Edits to an antibody Fv against a cyanobacterial ester cyclase

The target is an ester cyclase from Cyanophyceae, possibly a single domain of it (its residues carry no prefix): MSCTENCGIDALRVYHESFFDDFFAAFPDIQIEIVQQVAEGDRVVSYIISHGKHSGSFYGIAPTGRSISTSVIRIDRVQDGKIAEHWSVSDAAGLMQQLQS

The starting Fv, with heavy (H:) and light (L:) chains each numbered sequentially: VH: DVQLQESGPSLVKPSQTLSLTCSVTGDSILSRPYSWIRKFPGNRLEYMGYVFVFDYNYYNPSLKSRISITRDTSKNQYYLDLNSVTTEDTATYYCANNGLDYWGQGTLVTVSA VL: DIVLTQSPATLSVTPGNSVSLSCRASQSIEALLHWYQQKSHESPRLLIKYADELESGIPSRFSGSGSGTDFTLSINSVETEDFGMYFCQQDYNRNRTFGGGTKLEIK

Folding the sequences together gives this model.
């Protein structure tokens, strides 16, 4: 469930769509907070917090109704106004801990 | 409270591009997805898609390459462009927030020669 | 696409009586089903979220139930202001779909 390595645009697009579908199904009220962004050259680094209510099944965990906040740091290489490459690190353990507590 | 208001032409000719604006107050359009929905004559509702950050846009597959939803964060507005319209695109167009709990008043767009 | 089938298409009722409106999904959508009311020349109004959660400001005579594929909107003691169209909508995936609607009209 992570694209923590350099992914080509086609592989990134497939992973990005599949993960977002899974996340949206569980947290359809998604809100993204951009905490900080920095850019150099054609790369943008974003520190974000995703917010949502656990309203659907997620990785085998039945809906708990809990509100979650999960941090992601992402690096995007932008080409022609579009994301050409994407890397990210997320707090998967923290998210699972929120869903189980 | 979020408030949304549609604006744009009420009449568009076939083969042209239908372009609408939604003005949003009470929430930032960057923080969550913002949607377009349309209602056809005969009371059928169709979800058209949303705009969101990081290219997380979504478009209804039935609209494929004809639809584009864009935004201008400095104005807190987002836009619908629907290309190559036909009379079957005649509908009332609504903008709405992600939860679909706040809707604009709707604007009737007629596609006619 | 996930198809939502609403029945009946039209429901005639005398004010004061209670009614139930049905929405059936073509596959399980868990509890990710919402209900809307739309009166003539107005925008849709959210009534019920997640099958059974009453939206703030909506009268308590409205209630929802169901999960999986079969969902019900109930209106106890229908009032004249309740007449109009009712739609269900699923949030199970991003390709959100709506039911065809039920028209609630005075008998």
């Amino acid at each position: 469930m992570s694209c923590t390595e350099n992914c080509g645009i086609d592989a990134l697009r497939v992973y990005h769509e599949s993960f977002f579908d899974d996340f949206f199904a569980a947290f359809p009220d998604i809100q993204i907070e951009i905490v900080q962004q920095v850019a150099e050259g054609d790369r943008v680094v974003s520190y974000i917090i995703s917010h949502g209510k656990h309203s659907g099944s997620f990785y085998g965990i039945a809906p708990t109704g809990r509100s979650i906040s999960t941090s992601v740091i992402r690096i995007d290489r932008v080409q022609d106004g579009k994301i050409a490459e994407h890397w990210s690190v997320s707090d998967a353990a923290g998210l699972m801990q929120q869903l189980q507590s | 409270d979020v408030q949304l208001q549609e604006s744009g032409p009420s009449l568009v000719k076939p083969s042209q591009t239908l372009s609408l604006t939604c003005s949003v107050t009470g929430d930032s359009i960057l923080s969550r997805p913002y949607s377009w929905i349309r209602k056809f004559p005969g009371n059928r509702l169709e979800y058209m898609g949303y705009v969101f950050v990081f290219d997380y846009n979504y478009y209804n597959p039935s609209l494929k390459s004809r639809i584009s939803i864009t935004r201008d964060t400095s104005k807190n507005q987002y836009y619908l462009d629907l290309n190559s319209v036909t009379t079957e695109d005649t509908a009332t167009y609504y903008c709405a927030n992600n939860g679909l709990d706040y809707w604009g008043q709707g604007t009737l767009v007629t596609v006619s020669a | 696409d996930i198809v939502l089938t609403q029945s009946p298409a039209t429901l005639s009722v005398t004010p004061g009586n209670s009614v139930s409106l049905s929405c059936r999904a073509s596959q399980s959508i868990e509890a990710l089903l919402h209900w809307y009311q739309q009166k003539s020349h107005e925008s849709p109004r959210l009534l019920i979220k997640y099958a059974d959660e009453l939206e703030s400001g909506i009268p308590s005579r409205f209630s929802g139930s169901g999960s999986g594929t079969d969902f019900t909107l109930s209106i106890n003691s229908v009032e004249t202001e309740d007449f109009g169209m009712y739609f269900c909508q699923q949030d199970y995936n991003r390709n959100r779909t709506f039911g065809g609607g039920t028209k609630l009209e005075i008998k």

All structures and binding effects here are computed rather than measured, so they may be mistaken.

The first variant, H:S31D/L:E53Y, is inferior to the starting template by the score. In the template, H:S31 in CDR-H1 hydrogen bonds backbone to backbone with I32 on a target strand, and L:E53 in CDR-L2 forms a salt bridge with K53. Tyrosine cannot supply that negative charge, but the variant has no reliable modelled pose, so the cause remains open.

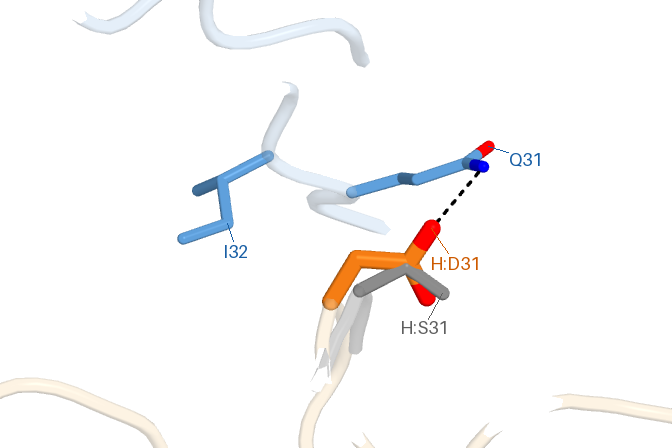
H:S31D near Q31 and I32, with the old side chain gray, the new one orange and target residues blue. Each close-up shows one of several predicted models, with close polar atoms joined by dashes; the text counts only contacts that most of the models share.

H:F52L/L:Y50L/L:E53Q is predicted to impair binding. H:F52 in CDR-H2 lies against F20, I30 and I32, a hydrophobic patch spanning helix, loop and strand. Leucine keeps I32 and meets F24 but lets go of the others. In CDR-L2, the packing of L:Y50 on P28 and S55 disappears, as does the K53 salt bridge. Any of these losses could contribute.

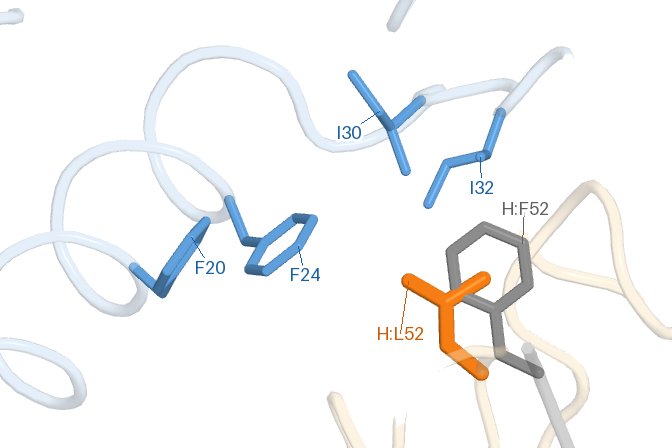
H:F52L with F20, F24, I30 and I32.

With H:F52Y/L:E30D, predicted binding is greatly reduced. No trustworthy pose emerges, so explanations are tentative. Tyrosine may bring a hydroxyl into a greasy patch, while aspartate may be too short for the hydrogen bonds that L:E30 in CDR-L1 makes to the backbone and side chain of S57.

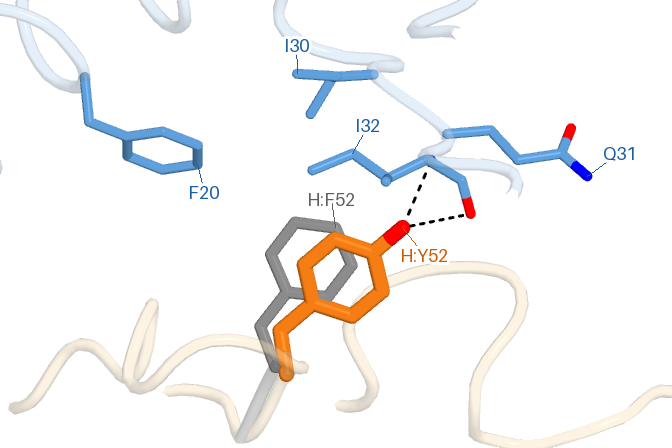
H:F52Y beside F20, I30, Q31 and I32.

H:G99N/L:Y92K is far superior by the score and becomes the template. Glycine at H:99 in CDR-H3 has no stable contact, whereas asparagine rests against D29 in a target loop. L:92 in CDR-L3 only grazes A25 with either side chain, and L:Y50 slips off P28. The new contact may help, but these small shifts hardly explain so large a gain.

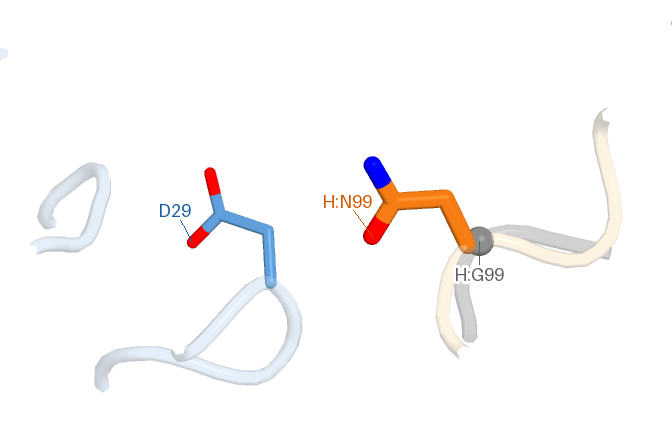
H:G99N next to D29.

H:F54A/H:N99S is predicted to be very harmful. The ring of H:F54 in CDR-H2 covers S46, I48, R74 and I83 on the target's strands, and alanine retains only I83. Serine at H:99 scarcely reaches D29. H:Y50 also leaves F20, and H:D55 loses its hydrogen bond to the I83 backbone. Uncovering so much strand surface is a likely cost, though the edits are not separated.

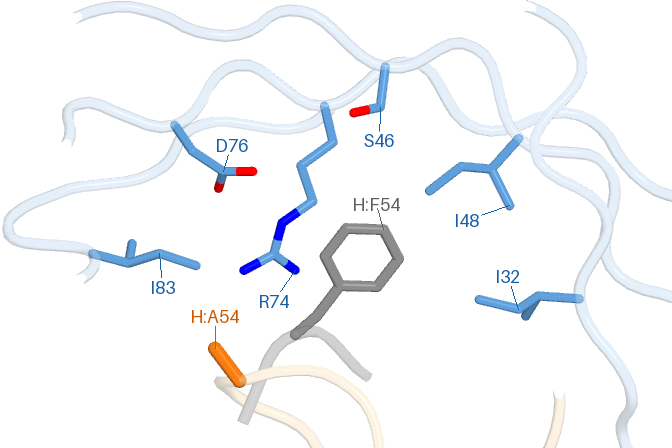
H:F54A among I32, S46, I48, R74, D76 and I83.

H:N98P/L:D91L is predicted to improve binding, and both edits are carried forward. Proline at H:98 in CDR-H3 gives up a hydrogen bond to the P28 backbone. L:91 in CDR-L3 sits against P28 before and after, but leucine plausibly suits that nonpolar ring better than a carboxylate, which is costly to bury. H:P33 and H:Y50 also gain contact with F24.

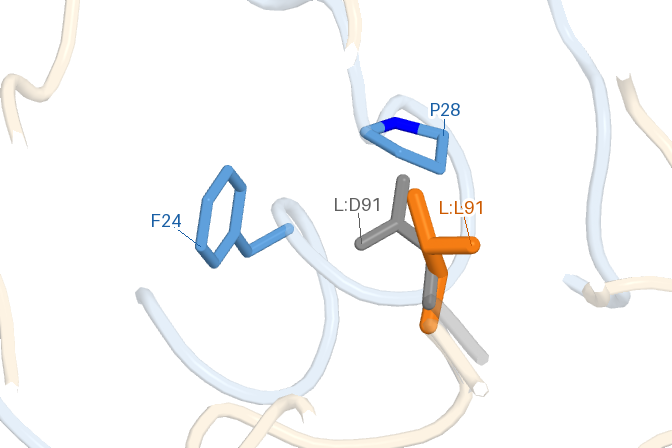
L:D91L with F24 and P28.

Predicted binding is reduced for H:F52M/H:D55A. Methionine reaches the same F20, I30 and I32 as phenylalanine, though a flexible chain may fill the space less well than a ring. The clearer change is next door in CDR-H2: H:D55 lies against I83 and hydrogen bonds to its backbone, while alanine does neither and just brushes I9.

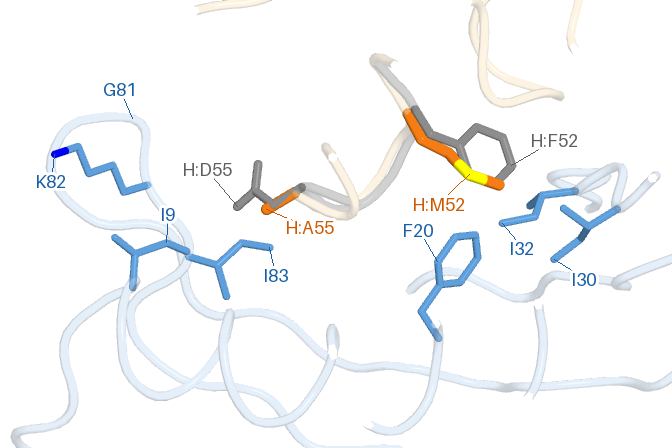
H:F52M/H:D55A with target residues including F20, I30, I32 and I83.

H:S31R/H:F54A is far inferior by the score. Arginine preserves the backbone hydrogen bond to I32, which needs no particular side chain. Alanine at H:54 again abandons S46 and I48 and makes only glancing contact with R74 and I83, and H:Y50 again leaves F20. Two large drops sharing H:F54A suggest that the ring matters.

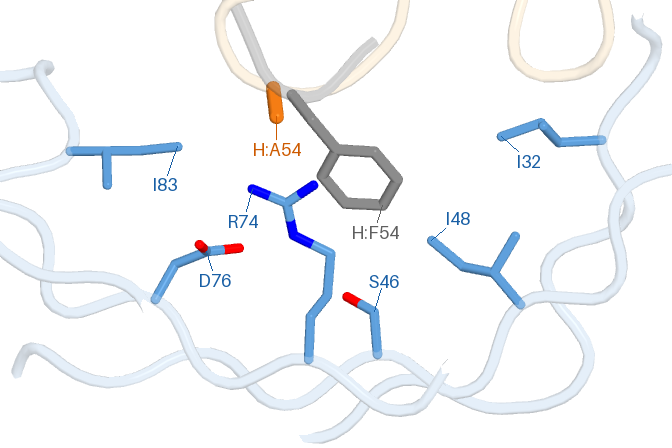
H:F54A facing I32, S46, I48, R74, D76 and I83.

H:F54Y/L:R96N is predicted to be harmful. Tyrosine keeps a ring over I48 and R74, reaches I83 and hydrogen bonds to S46. In CDR-L3, however, the long L:R96 side chain lies on F24 and P28, and asparagine hardly gets to F24. That lost reach could explain the drop, so tyrosine at H:54 is not ruled out.

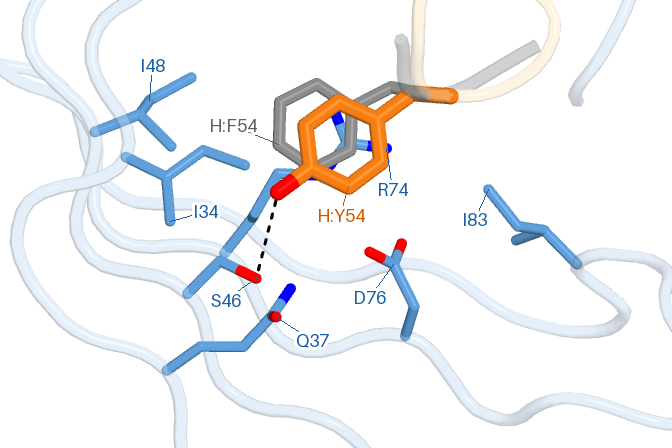
H:F54Y and its surroundings, including S46, I48, R74 and I83.

H:Y56S/L:L91I is predicted to impair binding severely. H:Y56 in CDR-H2 links helix and strand, contacting H16 and F20 while hydrogen bonding to R74. Serine keeps only F20, and H:Y50 and H:F52 both lose that residue. Isoleucine at L:91 drifts off P28. Added CDR-H1 contacts with Q31 and I32 apparently cannot make up for the loosened aromatic cluster.

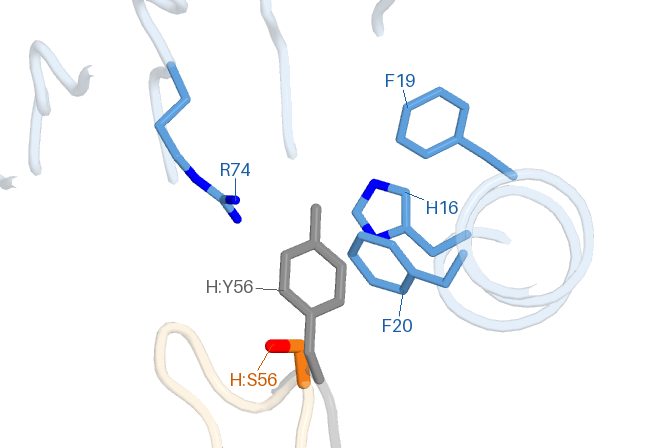
H:Y56S with H16, F19, F20 and R74.

For H:S31D/H:Y50E/L:E30D, predicted binding is reduced. Aspartate at H:31 keeps the backbone bond to I32. Glutamate at H:50 in CDR-H2 replaces a ring lying on F20 and F24 with a charge that only skims F24, probably a poor match for two phenylalanines. The shortened L:30 loses its hydrogen bonds to S57, and the salt bridge from L:R94 to D21 also goes.

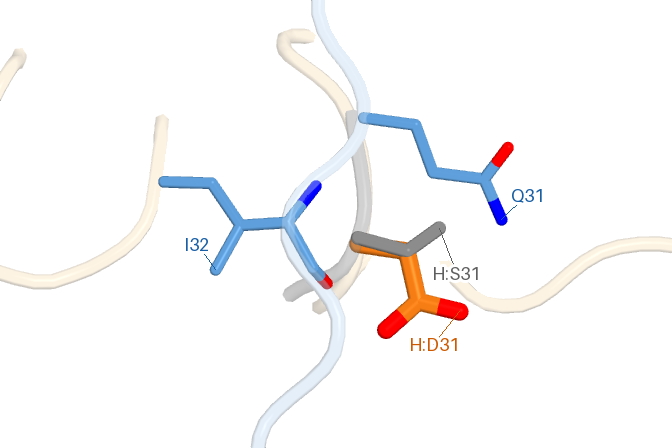
H:S31D alongside Q31 and I32.

L:L32E/L:Y50M is inferior by the score. L:L32 in CDR-L1 rests on loop residues S55 and G56, and glutamate holds only G56. Methionine at L:50 keeps S55 and adds P28. Meanwhile L:E30 loses its hydrogen bonds to S57, so a second acid close by may be unsettling its hold on this loop.

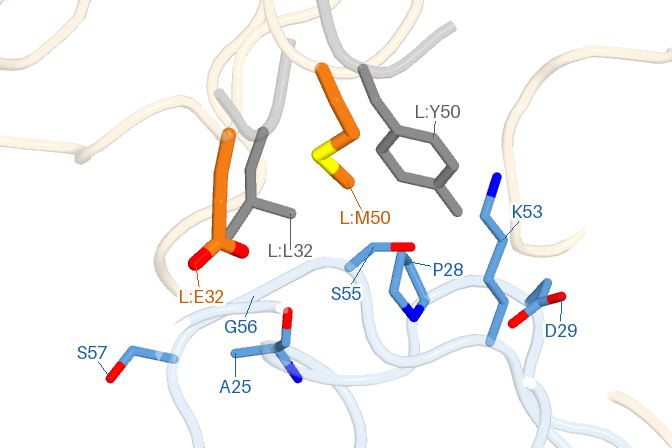
L:L32E/L:Y50M with target residues including P28, S55, G56 and S57.

Predicted binding is sharply reduced with H:P33N/H:F52I. H:P33 in CDR-H1 nestles against F24 and I30, which the polar asparagine merely grazes. Isoleucine at H:52 holds I32 but neither F20 nor I30. H:Y50 comes off F20 and L:R96 off F24 as well. Both edits thin the cover over the same hydrophobic patch, which likely accounts for the size of the loss.

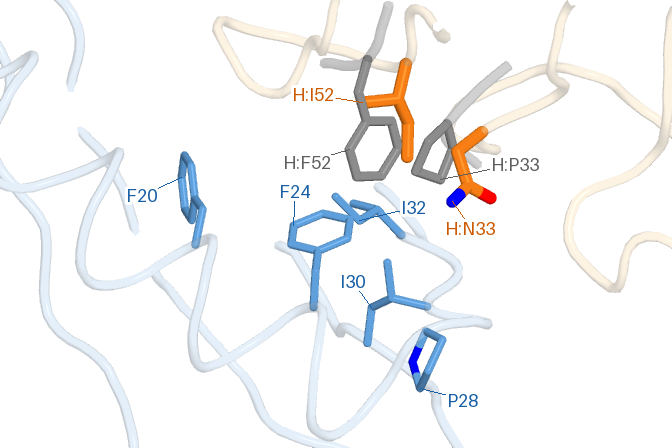
H:P33N/H:F52I with F20, F24, P28, I30 and I32.

H:V53I/H:P98N/H:L100P is predicted to be helpful and gives the new template. Valine at H:53 in CDR-H2 hardly meets I32, while the larger isoleucine lies on both I32 and I34. The restored H:N98 hydrogen bonds to the backbone at P28 and I30 and rests on D29. H:100 has no stable contact either way, though proline might stiffen CDR-H3. The return of asparagine in an improved design hints that the earlier gain came from L:D91L, but neither variant isolates an edit.

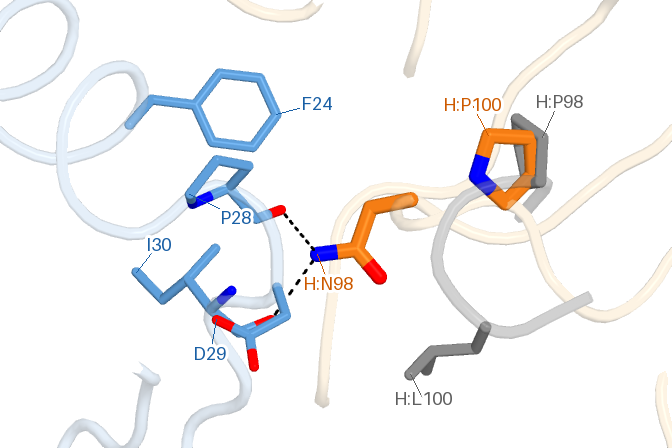
H:P98N/H:L100P near F24, P28, D29 and I30, with the old binder laid onto the new pose.

L:E30I/L:L91I is predicted to impair binding. Isoleucine at L:30 has no polar group to offer S57, so the hydrogen bonds give way to faint contact with G56, S57 and P63. Isoleucine at L:91 stays on P28 this time, while H:N98 eases off D29. The missing hydrogen bonds look like the main cost.

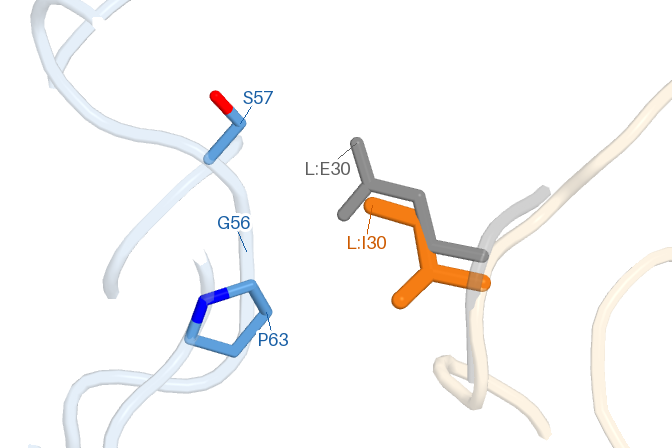
L:E30I by G56, S57 and P63.

H:Y56N/H:N98V/L:E30Q is inferior to the template by the score. Like serine before it, asparagine at H:56 keeps F20 but loses H16 and R74. Valine at H:98 trades the hydrogen bonds to the P28 and I30 backbone for contact with F24. Glutamine at L:30 retains only the bond to the S57 backbone. Each edit removes polar contacts, so the cost may be shared.

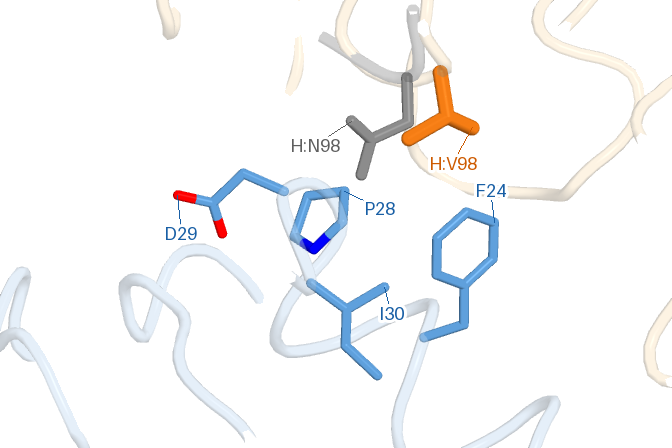
H:N98V with F24, P28, D29 and I30.

H:P33L/H:F54I/L:L32V is predicted to be strongly harmful, although every replacement is hydrophobic. Leucine at H:33 keeps F24 but loses I30. Isoleucine at H:54 keeps R74 but loses S46 and I48. Valine at L:32 leaves S55 and G56, and contacts with F20 and P28 suffer elsewhere. These sites seem to need the right shape as well as nonpolar character.

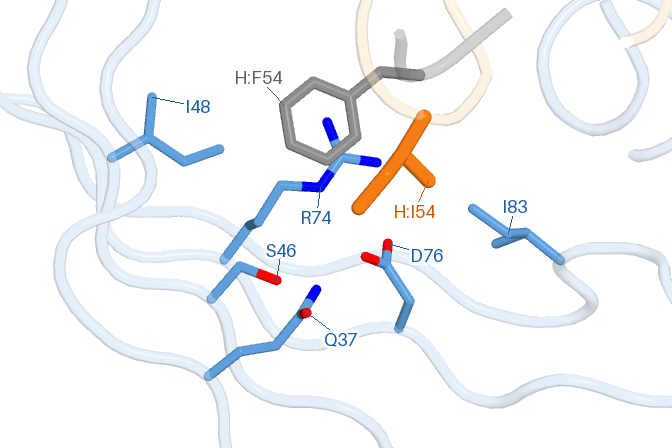
H:F54I with Q37, S46, I48, R74, D76 and I83.

With H:N99D/L:Y50T, predicted binding is essentially unchanged, and the template stays. H:N99 is by now only brushing D29, and aspartate sits just as loosely by P28 and D29. Threonine at L:50 gives up most of the contact with S55. H:I53 loses I32, while the H:F54 backbone gains a hydrogen bond to H16. Both edited positions appear tolerant, unless their effects cancel.

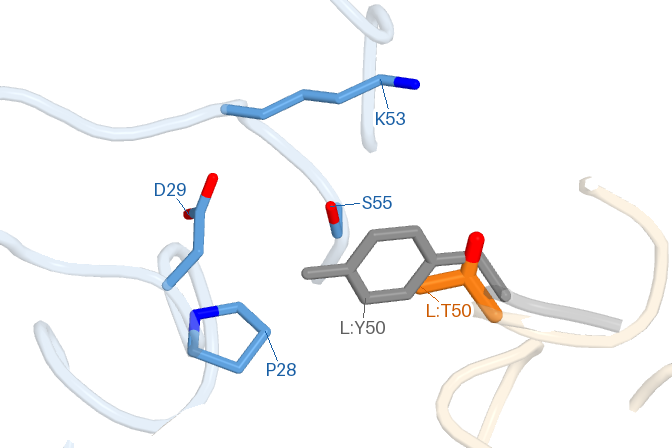
L:Y50T near P28, D29, K53 and S55.

The best design overall carries H:V53I/H:G99N/H:L100P/L:D91L/L:Y92K. It is far superior to the start by the score, and its modelled interface is a confident one.

Its sequence is: VH: DVQLQESGPSLVKPSQTLSLTCSVTGDSILSRPYSWIRKFPGNRLEYMGYVFIFDYNYYNPSLKSRISITRDTSKNQYYLDLNSVTTEDTATYYCANNNPDYWGQGTLVTVSA VL: DIVLTQSPATLSVTPGNSVSLSCRASQSIEALLHWYQQKSHESPRLLIKYADELESGIPSRFSGSGSGTDFTLSINSVETEDFGMYFCQQLKNRNRTFGGGTKLEIK

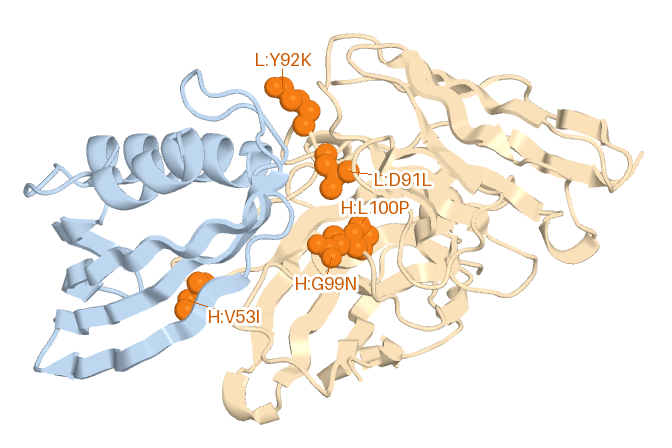
The whole final complex, with the target pale blue, the binder pale orange and side chains that differ from the start as orange spheres.

For this target, the predictions favor thorough nonpolar cover of F20, F24, I30 and I32, supplied by H:P33, H:Y50 and H:F52, with H:I53 extending it to I34. They also favor a ring at H:54 across S46, I48 and R74, and tyrosine at H:56 to join H16 and F20 to R74. On the light chain, the preferred design has leucine at L:91 against P28, leucine at L:32 against S55 and G56, and the long L:R96 reaching F24.

Around that core, the predictions favor polar groups of the right length: H:N98 for the backbone at P28 and I30, L:E30 for S57, and the salt bridges from L:E53 to K53 and L:R94 to D21. H:D55 is also best left alone. H:31 binds through its backbone, and H:99 and L:50 appear to have some freedom.

The changes they disfavor are shrinking the CDR-H2 aromatics or making them aliphatic, putting charge against the phenylalanine patch or leucine-covered loop, and shortening or neutralizing L:E30. Since every variant combines edits, these preferences are inferences, firmest where several variants agree, as at H:52, H:54, H:56 and L:30.